Q: What is the starting design, and how does it sit? I have a 66-residue minibinder and its target, an antibiotic biosynthesis monooxygenase from Rhodobacterales.

Target sequence: MIYLVAMHRAHPGCEGVLKQSLVALIAPTRAEAGCIRYELHEARGHPGRFLFYEVWETQAHLDAHAASAHLAAYNETSRDWIAATELLPLDFVA

Starting binder: MKTKKDVERVVEEYREEFERKGYTNVKIKAIPYFYSHKGKDALDIFLSIAYIDNGEERRAYKMIFL

This is the structural model for those sequences.
């Protein structure tokens, strides 16, 4: 099991368009082999600060996601709207 | 123009940084995406970095936009 958090922060004024682009990733990503969980949150009180909680069966499945056409298209479209991205691998504790 | 040499340079920079922090057994997989953005060459790189820190197996992920 691979657990990670992907955090994205929109540039000011890009919050809505980034949100729409992130939402559009959900259906195609959940259809990928080995996608166990793919959930989007926006930080309460902080519009444009988004978080994906992701669980993948194996590292190979996450690598295939990183190489997917829908993620490549999202990155290409959204590149100018994103002020920061951070990927945080997690250990399961409890 | 973005090329495979740019990917290799980024991989080596991260390897050197991780080794400088005292991590060992550093293994890096890079997944590049080359495209045109606003008439200029662009390169997105997803890095998956496996390493050992104090005898524990660890992993880091990086997303680089060039």
């Amino acid at each position: 099991m691979i657990y990670l958090v992907a955090m994205h922060r929109a540039h000011p004024g890009c919050e809505g368009v980034l949100k729409q682009s992130l939402v559009a990733l959900i259906a195609p990503t959940r259809a990928e082999a080995g996608c166990i969980r793919y959930e989007l949150h926006e930080a309460r009180g902080h519009p444009g600060r988004f978080l994906f909680y992701e669980v993948w069966e194996t590292q190979a499945h996450l690598d295939a996601h990183a190489a997917s056409a829908h993620l490549a298209a999202y990155n290409e479209t959204s590149r100018d709207w994103i002020a920061a991205t951070e990927l945080l691998p997690l250990d399961f504790v409890a | 123009m973005k090329t495979k040499k740019d990917v290799e340079r980024v991989v080596e920079e991260y390897r050197e940084e991780f080794e400088r922090k005292g991590y060992t057994n550093v293994k890096i997989k890079a997944i590049p995406y080359f495209y045109s953005h606003k008439g200029k060459d662009a390169l997105d790189i997803f890095l998956s970095i496996a390493y050992i820190d104090n005898g524990e197996e660890r992993r880091a992920y990086k997303m680089i936009f060039l």

A: Three binder strands lie against target helices and strands. The binder's Tyr61 nestles among target Leu4, Gln59, Leu62, Leu87 and Pro89, while its Ile31 and Phe46 add nonpolar contact. Binder residues Tyr33, Tyr35, His37, Lys38 and Asp44 meet a charged stretch of target helix bearing Glu76, Arg79 and Asp80. All structures and binding changes here are computed by a model, not measured.

Q: What does the first step, Ser36→Glu, do?

A: It is predicted to be beneficial, and this design becomes the current lead. Serine and glutamate at this first-strand position both only graze target Glu76, so the contacts don't explain the gain.

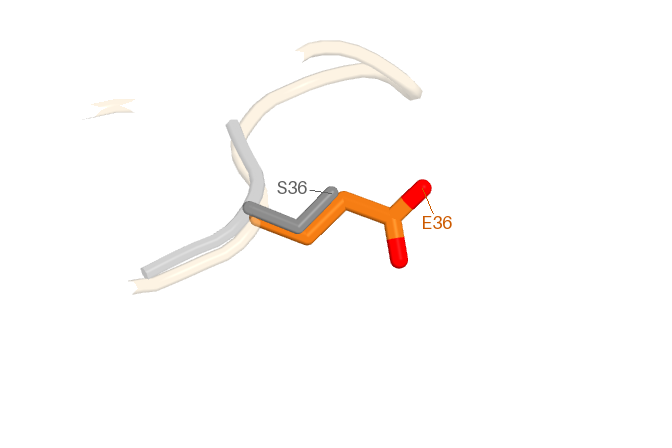
Binder edit Ser36→Glu, with the old side chain gray and the new one orange; target residues, blue in close-ups, are too distant to appear here. Each close-up shows one of several predicted models, with close polar atoms joined by dashes; the description keeps to bonds found in a majority of the models.

Q: And Tyr33→Ser, on the same strand?

A: That is predicted to be neutral, so the current lead stays. Tyrosine rests against target Ala72 and hydrogen-bonds to target Glu76, whereas serine just brushes Ala72. Elsewhere, binder Tyr61 loses target Leu4, but binder His37 gains a hydrogen bond to the Glu76 backbone, which may compensate.

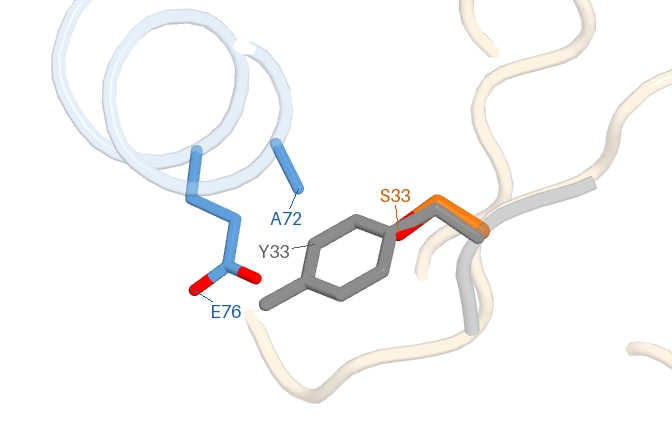
Tyr33→Ser, with target Ala72 and Glu76.

Q: What about Tyr35→Thr with Ala42→Tyr?

A: The pair is far inferior by the score. In the current lead, Tyr35 lies against target Glu76 and hydrogen-bonds to target Arg79, which Ala42 on the second strand lightly touches. The variant cannot be placed reliably. Threonine may be too short, or the new tyrosine too bulky, but the effects can't be separated.

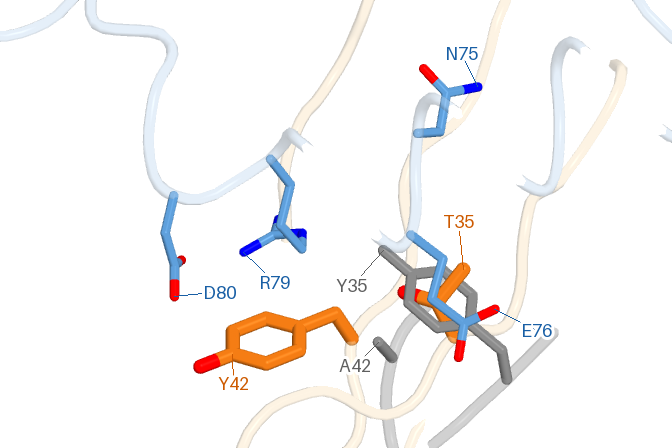
Tyr35→Thr and Ala42→Tyr, with target Asn75, Glu76, Arg79 and Asp80.

Q: How do Ala42→Gly and Leu43→Ala fare?

A: They are predicted to be strongly deleterious. Both original residues only skim target Arg79, and the variant has no dependable placement. Glycine's flexibility and the loss of leucine's bulk might unsettle the binder's second strand.

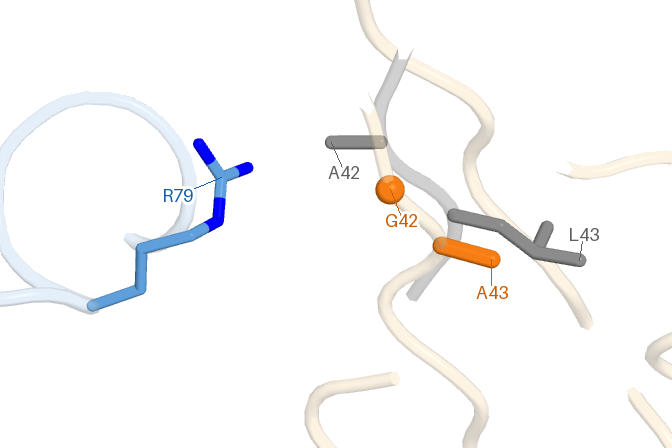
Ala42→Gly and Leu43→Ala, with target Arg79.

Q: What happens with Tyr35→Leu alone?

A: By the score, it is inferior to the current lead. Leucine still leans on target Glu76 but has no hydroxyl to bond with target Arg79, a plausible reason for the drop. Other contacts shift too: binder Tyr33 trades its bond to Glu76 for one to the backbone of target Ala66, binder Ala42 settles against Arg79, and binder Phe65 loses target Asn75.

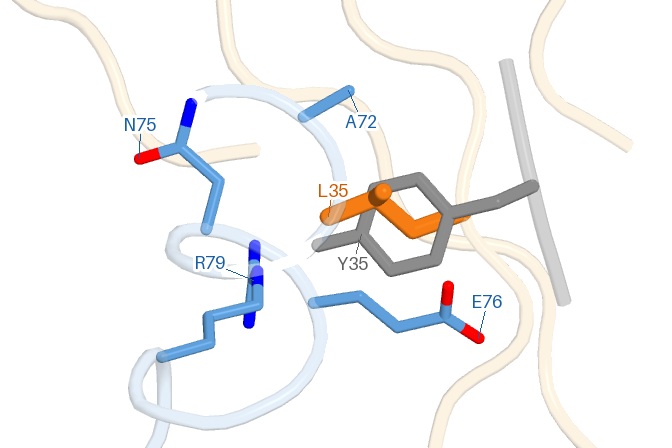
Tyr35→Leu, with target Ala72, Asn75, Glu76 and Arg79.

Q: On the third strand, what of Tyr61→Trp with Leu66→Trp?

A: This step is predicted to be deleterious. Trp61 keeps the tyrosine's partners, including the hydrogen bond to target Gln59, and also reaches target Ile2. Binder position 66 still bonds to target Arg79 through the backbone. The contacts reveal no cause, and neither edit can be singled out.

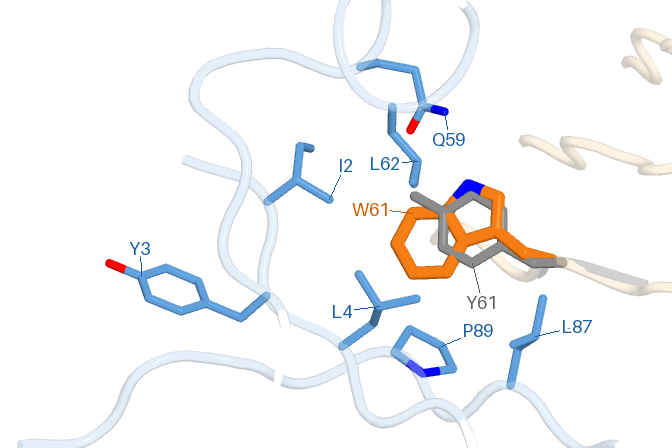
Tyr61→Trp, with target Ile2, Leu4, Gln59, Leu62, Leu87 and Pro89.

Q: And Lys38→His, Tyr61→Lys and Met63→Val together?

A: They are far inferior by the score, with no trustworthy model of the complex. In the current lead, the loop residue Lys38 forms a salt bridge with target Asp80, and Met63 grazes target Asn75 and Leu87. A mostly uncharged histidine could forfeit that bridge, while Lys61 would bring a charge to the largely hydrophobic patch that Tyr61 covers.

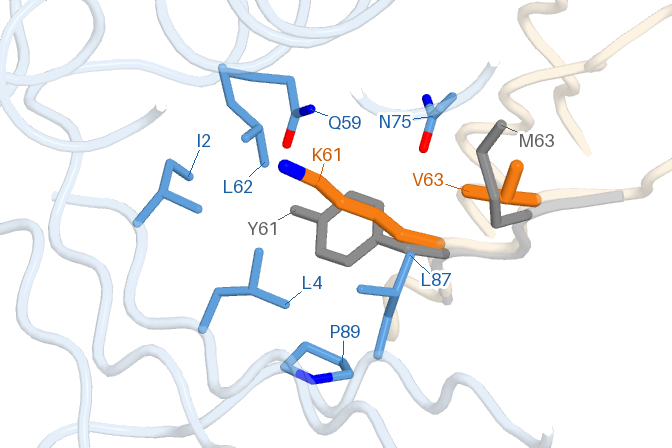
Tyr61→Lys and Met63→Val laid onto the earlier design's pose, with target residues including Leu4, Gln59, Asn75 and Leu87.

Q: What does Lys62→Trp do?

A: It is predicted to be strongly deleterious. Either side chain at this third-strand position makes only glancing contact with target Leu87, so the interface offers no explanation.

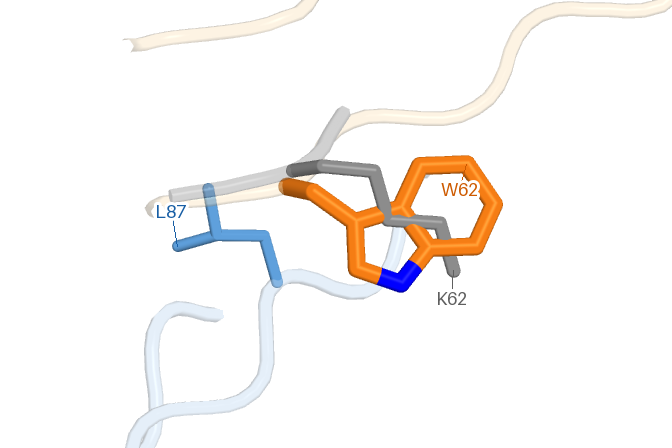
Lys62→Trp, with target Leu87.

Q: How about Tyr35→Asn, Lys38→Arg and Arg59→Leu?

A: By the score this design is far inferior, and its position on the target is uncertain. The edits put at risk Tyr35's bond to target Arg79, Lys38's bridge to target Asp80, and the hydrogen bond from third-strand Arg59 to target Gln59. Arg38 keeps the charge, but asparagine is short and leucine's side chain cannot hydrogen-bond, so several losses may combine.

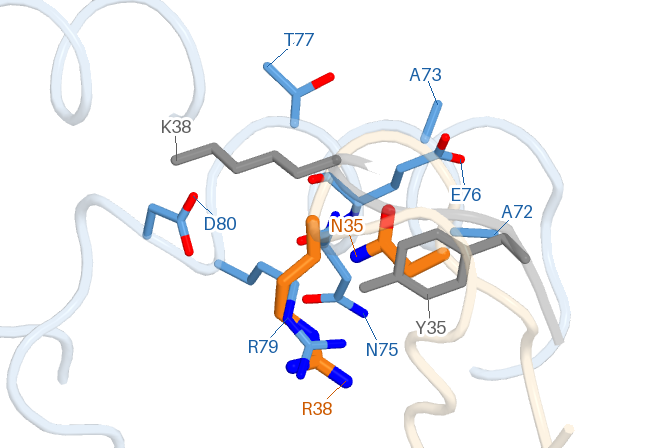
Tyr35→Asn and Lys38→Arg laid onto the earlier design's pose, with target residues including Glu76, Arg79 and Asp80.

Q: On the first strand, what comes of Ile31→Arg?

A: The edit is predicted to be deleterious. Isoleucine fits against target Asp63, Ala66 and Ala67, while arginine keeps only Ala67. Binder Lys29 also stops packing against Asp63. A compact nonpolar side chain seems to suit these alanines better than a long charged one, even with an acid nearby.

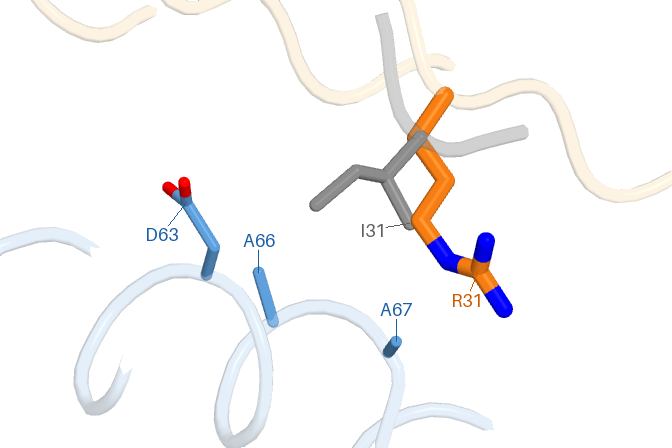
Ile31→Arg, with target Asp63, Ala66 and Ala67.

Q: And Lys29→Arg, Tyr61→Leu and Leu66→Ile?

A: That combination is far inferior by the score. Arg29 preserves the salt bridge to target Asp63, and Ile66 the backbone bond to target Arg79. Leu61 keeps target Leu4, Leu87 and Pro89 but loses Leu62 and Gln59, hydrogen bond included, and binder Phe65 loses target Asn75. The smaller residue at 61 is a plausible contributor, though this step doesn't isolate it.

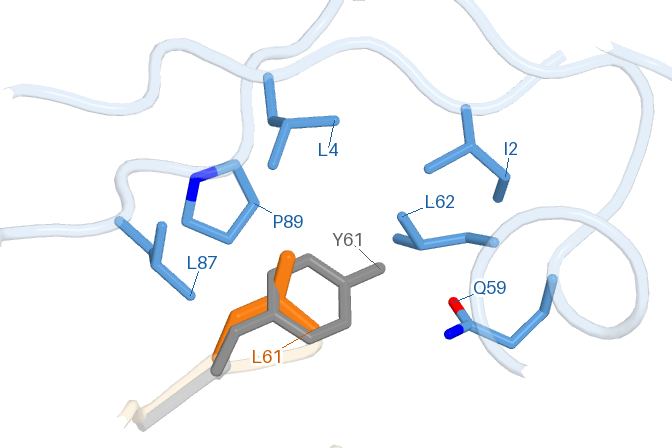
Tyr61→Leu, with target Ile2, Leu4, Gln59, Leu62, Leu87 and Pro89.

Q: What about Tyr61→Phe by itself?

A: It is predicted to be deleterious. Phenylalanine retains all the ring's packing partners and adds target Ile2, but cannot hydrogen-bond to target Gln59. Since only the hydroxyl is removed, that bond probably matters.

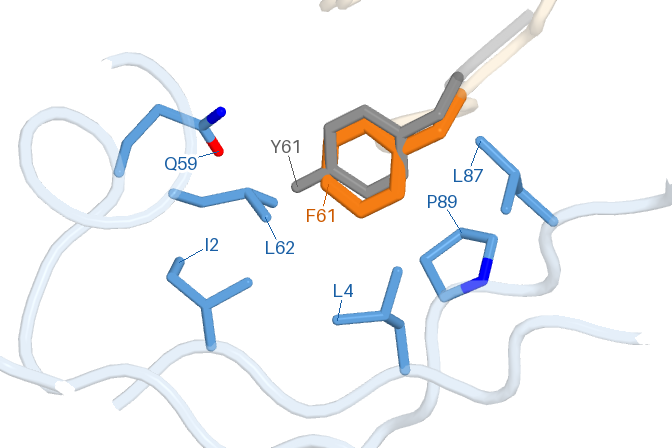
Tyr61→Phe, with target Ile2, Leu4, Gln59, Leu62, Leu87 and Pro89.

Q: How does Lys40→Arg with Met63→Gln compare?

A: It is superior by the score, so both edits join Glu36 in the current lead. Position 40, on the binder's second strand, has no consistent target contact before or after. Gln63 brushes target Asn75 and Leu87, as methionine does, and now Thr85 too. An amide may suit those partly polar surroundings, but the contacts are faint and either edit could be responsible.

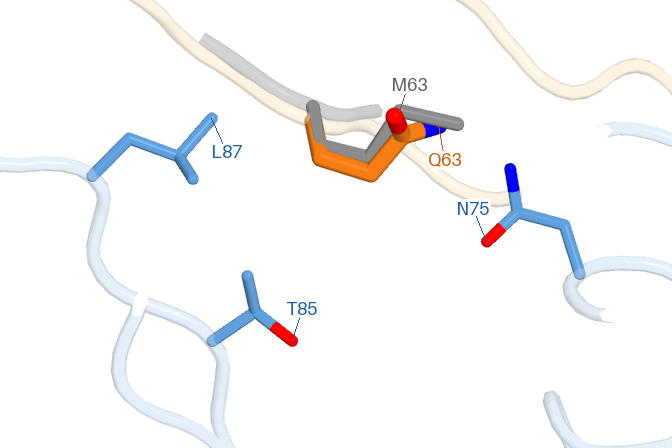
Met63→Gln, with target Asn75, Thr85 and Leu87.

Q: What follows from Pro32→Tyr, Tyr33→Arg and Asp41→Ser?

A: The step is predicted to be beneficial, and all three enter the current lead. Arg33 stays against target Ala72 and replaces the hydrogen bond to target Glu76 with a salt bridge, while binder Phe65 gains target Ile82. Binder positions 32 and 41 make no lasting target contact in either form. Charge pairing may help, as may removing a proline from a strand, but the credit can't be divided.

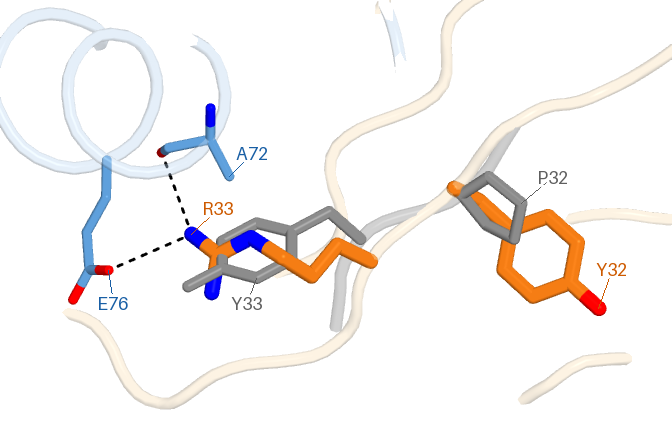
Tyr33→Arg and Pro32→Tyr, with target Ala72 and Glu76.

Q: And Lys4→Glu, Arg33→Asn and Gln63→Met?

A: Together they are predicted to be neutral, leaving the current lead unchanged. Asn33 gives up the bridge to target Glu76 and scarcely reaches target Ala72. Met63 keeps glutamine's light contacts, and position 4, in the binder's helix, has no stable contact either way. Binder Tyr35 gains packing against target Arg79. Effects may cancel, or the bridge may matter little.

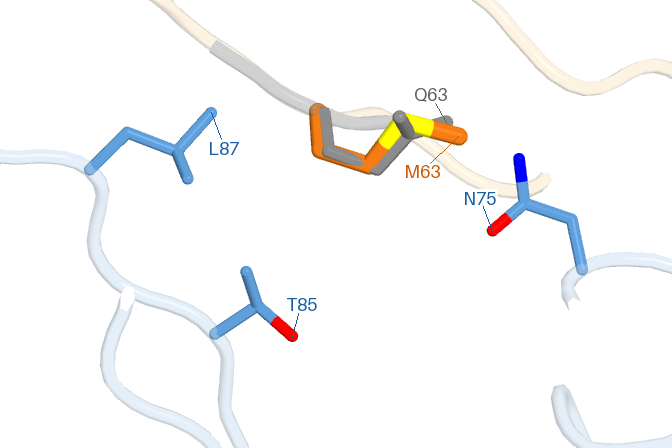
Gln63→Met, with target Asn75, Thr85 and Leu87.

Q: What of Arg33→Trp, His37→Arg and Leu66→Val?

A: They are inferior by the score. Trp33 lies against target Ala67 and Ala72 but lacks the Glu76 bridge. Arg37 exchanges histidine's packing and hydrogen bond with target Asp80 for a salt bridge, and remains against target Arg79, to which Val66 keeps the backbone bond. Setting two arginines together may be costly, though no edit is isolated.

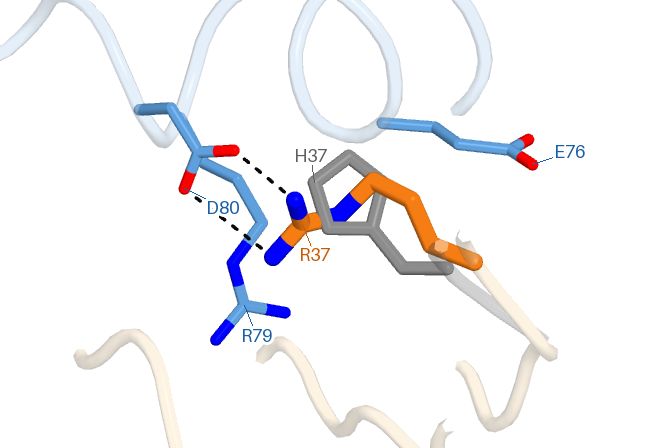
His37→Arg, with target Glu76, Arg79 and Asp80.

Q: Which design is best overall?

A: The one carrying Pro32→Tyr, Tyr33→Arg, Ser36→Glu, Lys40→Arg, Asp41→Ser and Met63→Gln. It is far superior to the start by the score, and its interface is predicted with confidence.

Final binder: MKTKKDVERVVEEYREEFERKGYTNVKIKAIYRFYEHKGRSALDIFLSIAYIDNGEERRAYKQIFL

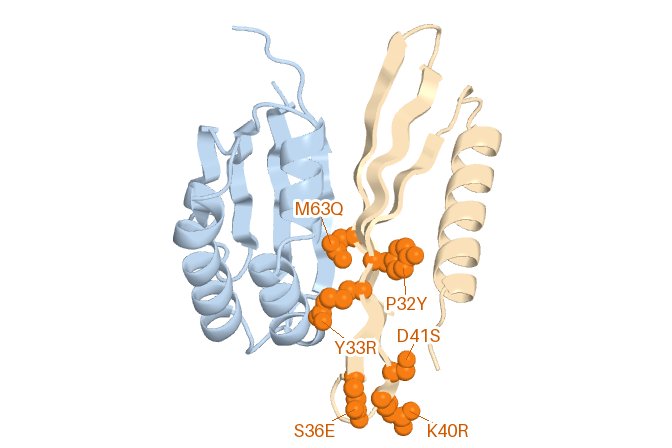
The final complex, with the target pale blue, the binder pale orange and side chains that differ from the start as orange spheres.

Q: So what does this target want from a binder?

A: The predictions favor tyrosine at binder position 61, covering the hydrophobic patch around target Leu4 and Leu87 while bonding to Gln59. They also favor tyrosine at 35, reaching target Arg79, and a compact nonpolar residue at 31, against target Ala66 and Ala67. Single edits support all three. Binder Phe46 and Phe65 add packing, though neither is varied.

Around these, the favored design matches the target's charges: binder Lys29, Arg33, Lys38 and Arg58 pair with target Asp63, Glu76, Asp80 and Asp91 respectively, and binder Asp44 with target Arg79. Binder His37 and Arg59 hydrogen-bond to target Asp80 and Gln59. Position 33 appears tolerant of small polar residues too.

The predictions argue against losing either key tyrosine's hydroxyl, putting arginine at 31 or tryptophan at 62, and trimming 42 and 43 together, even though those last three positions hardly touch the target.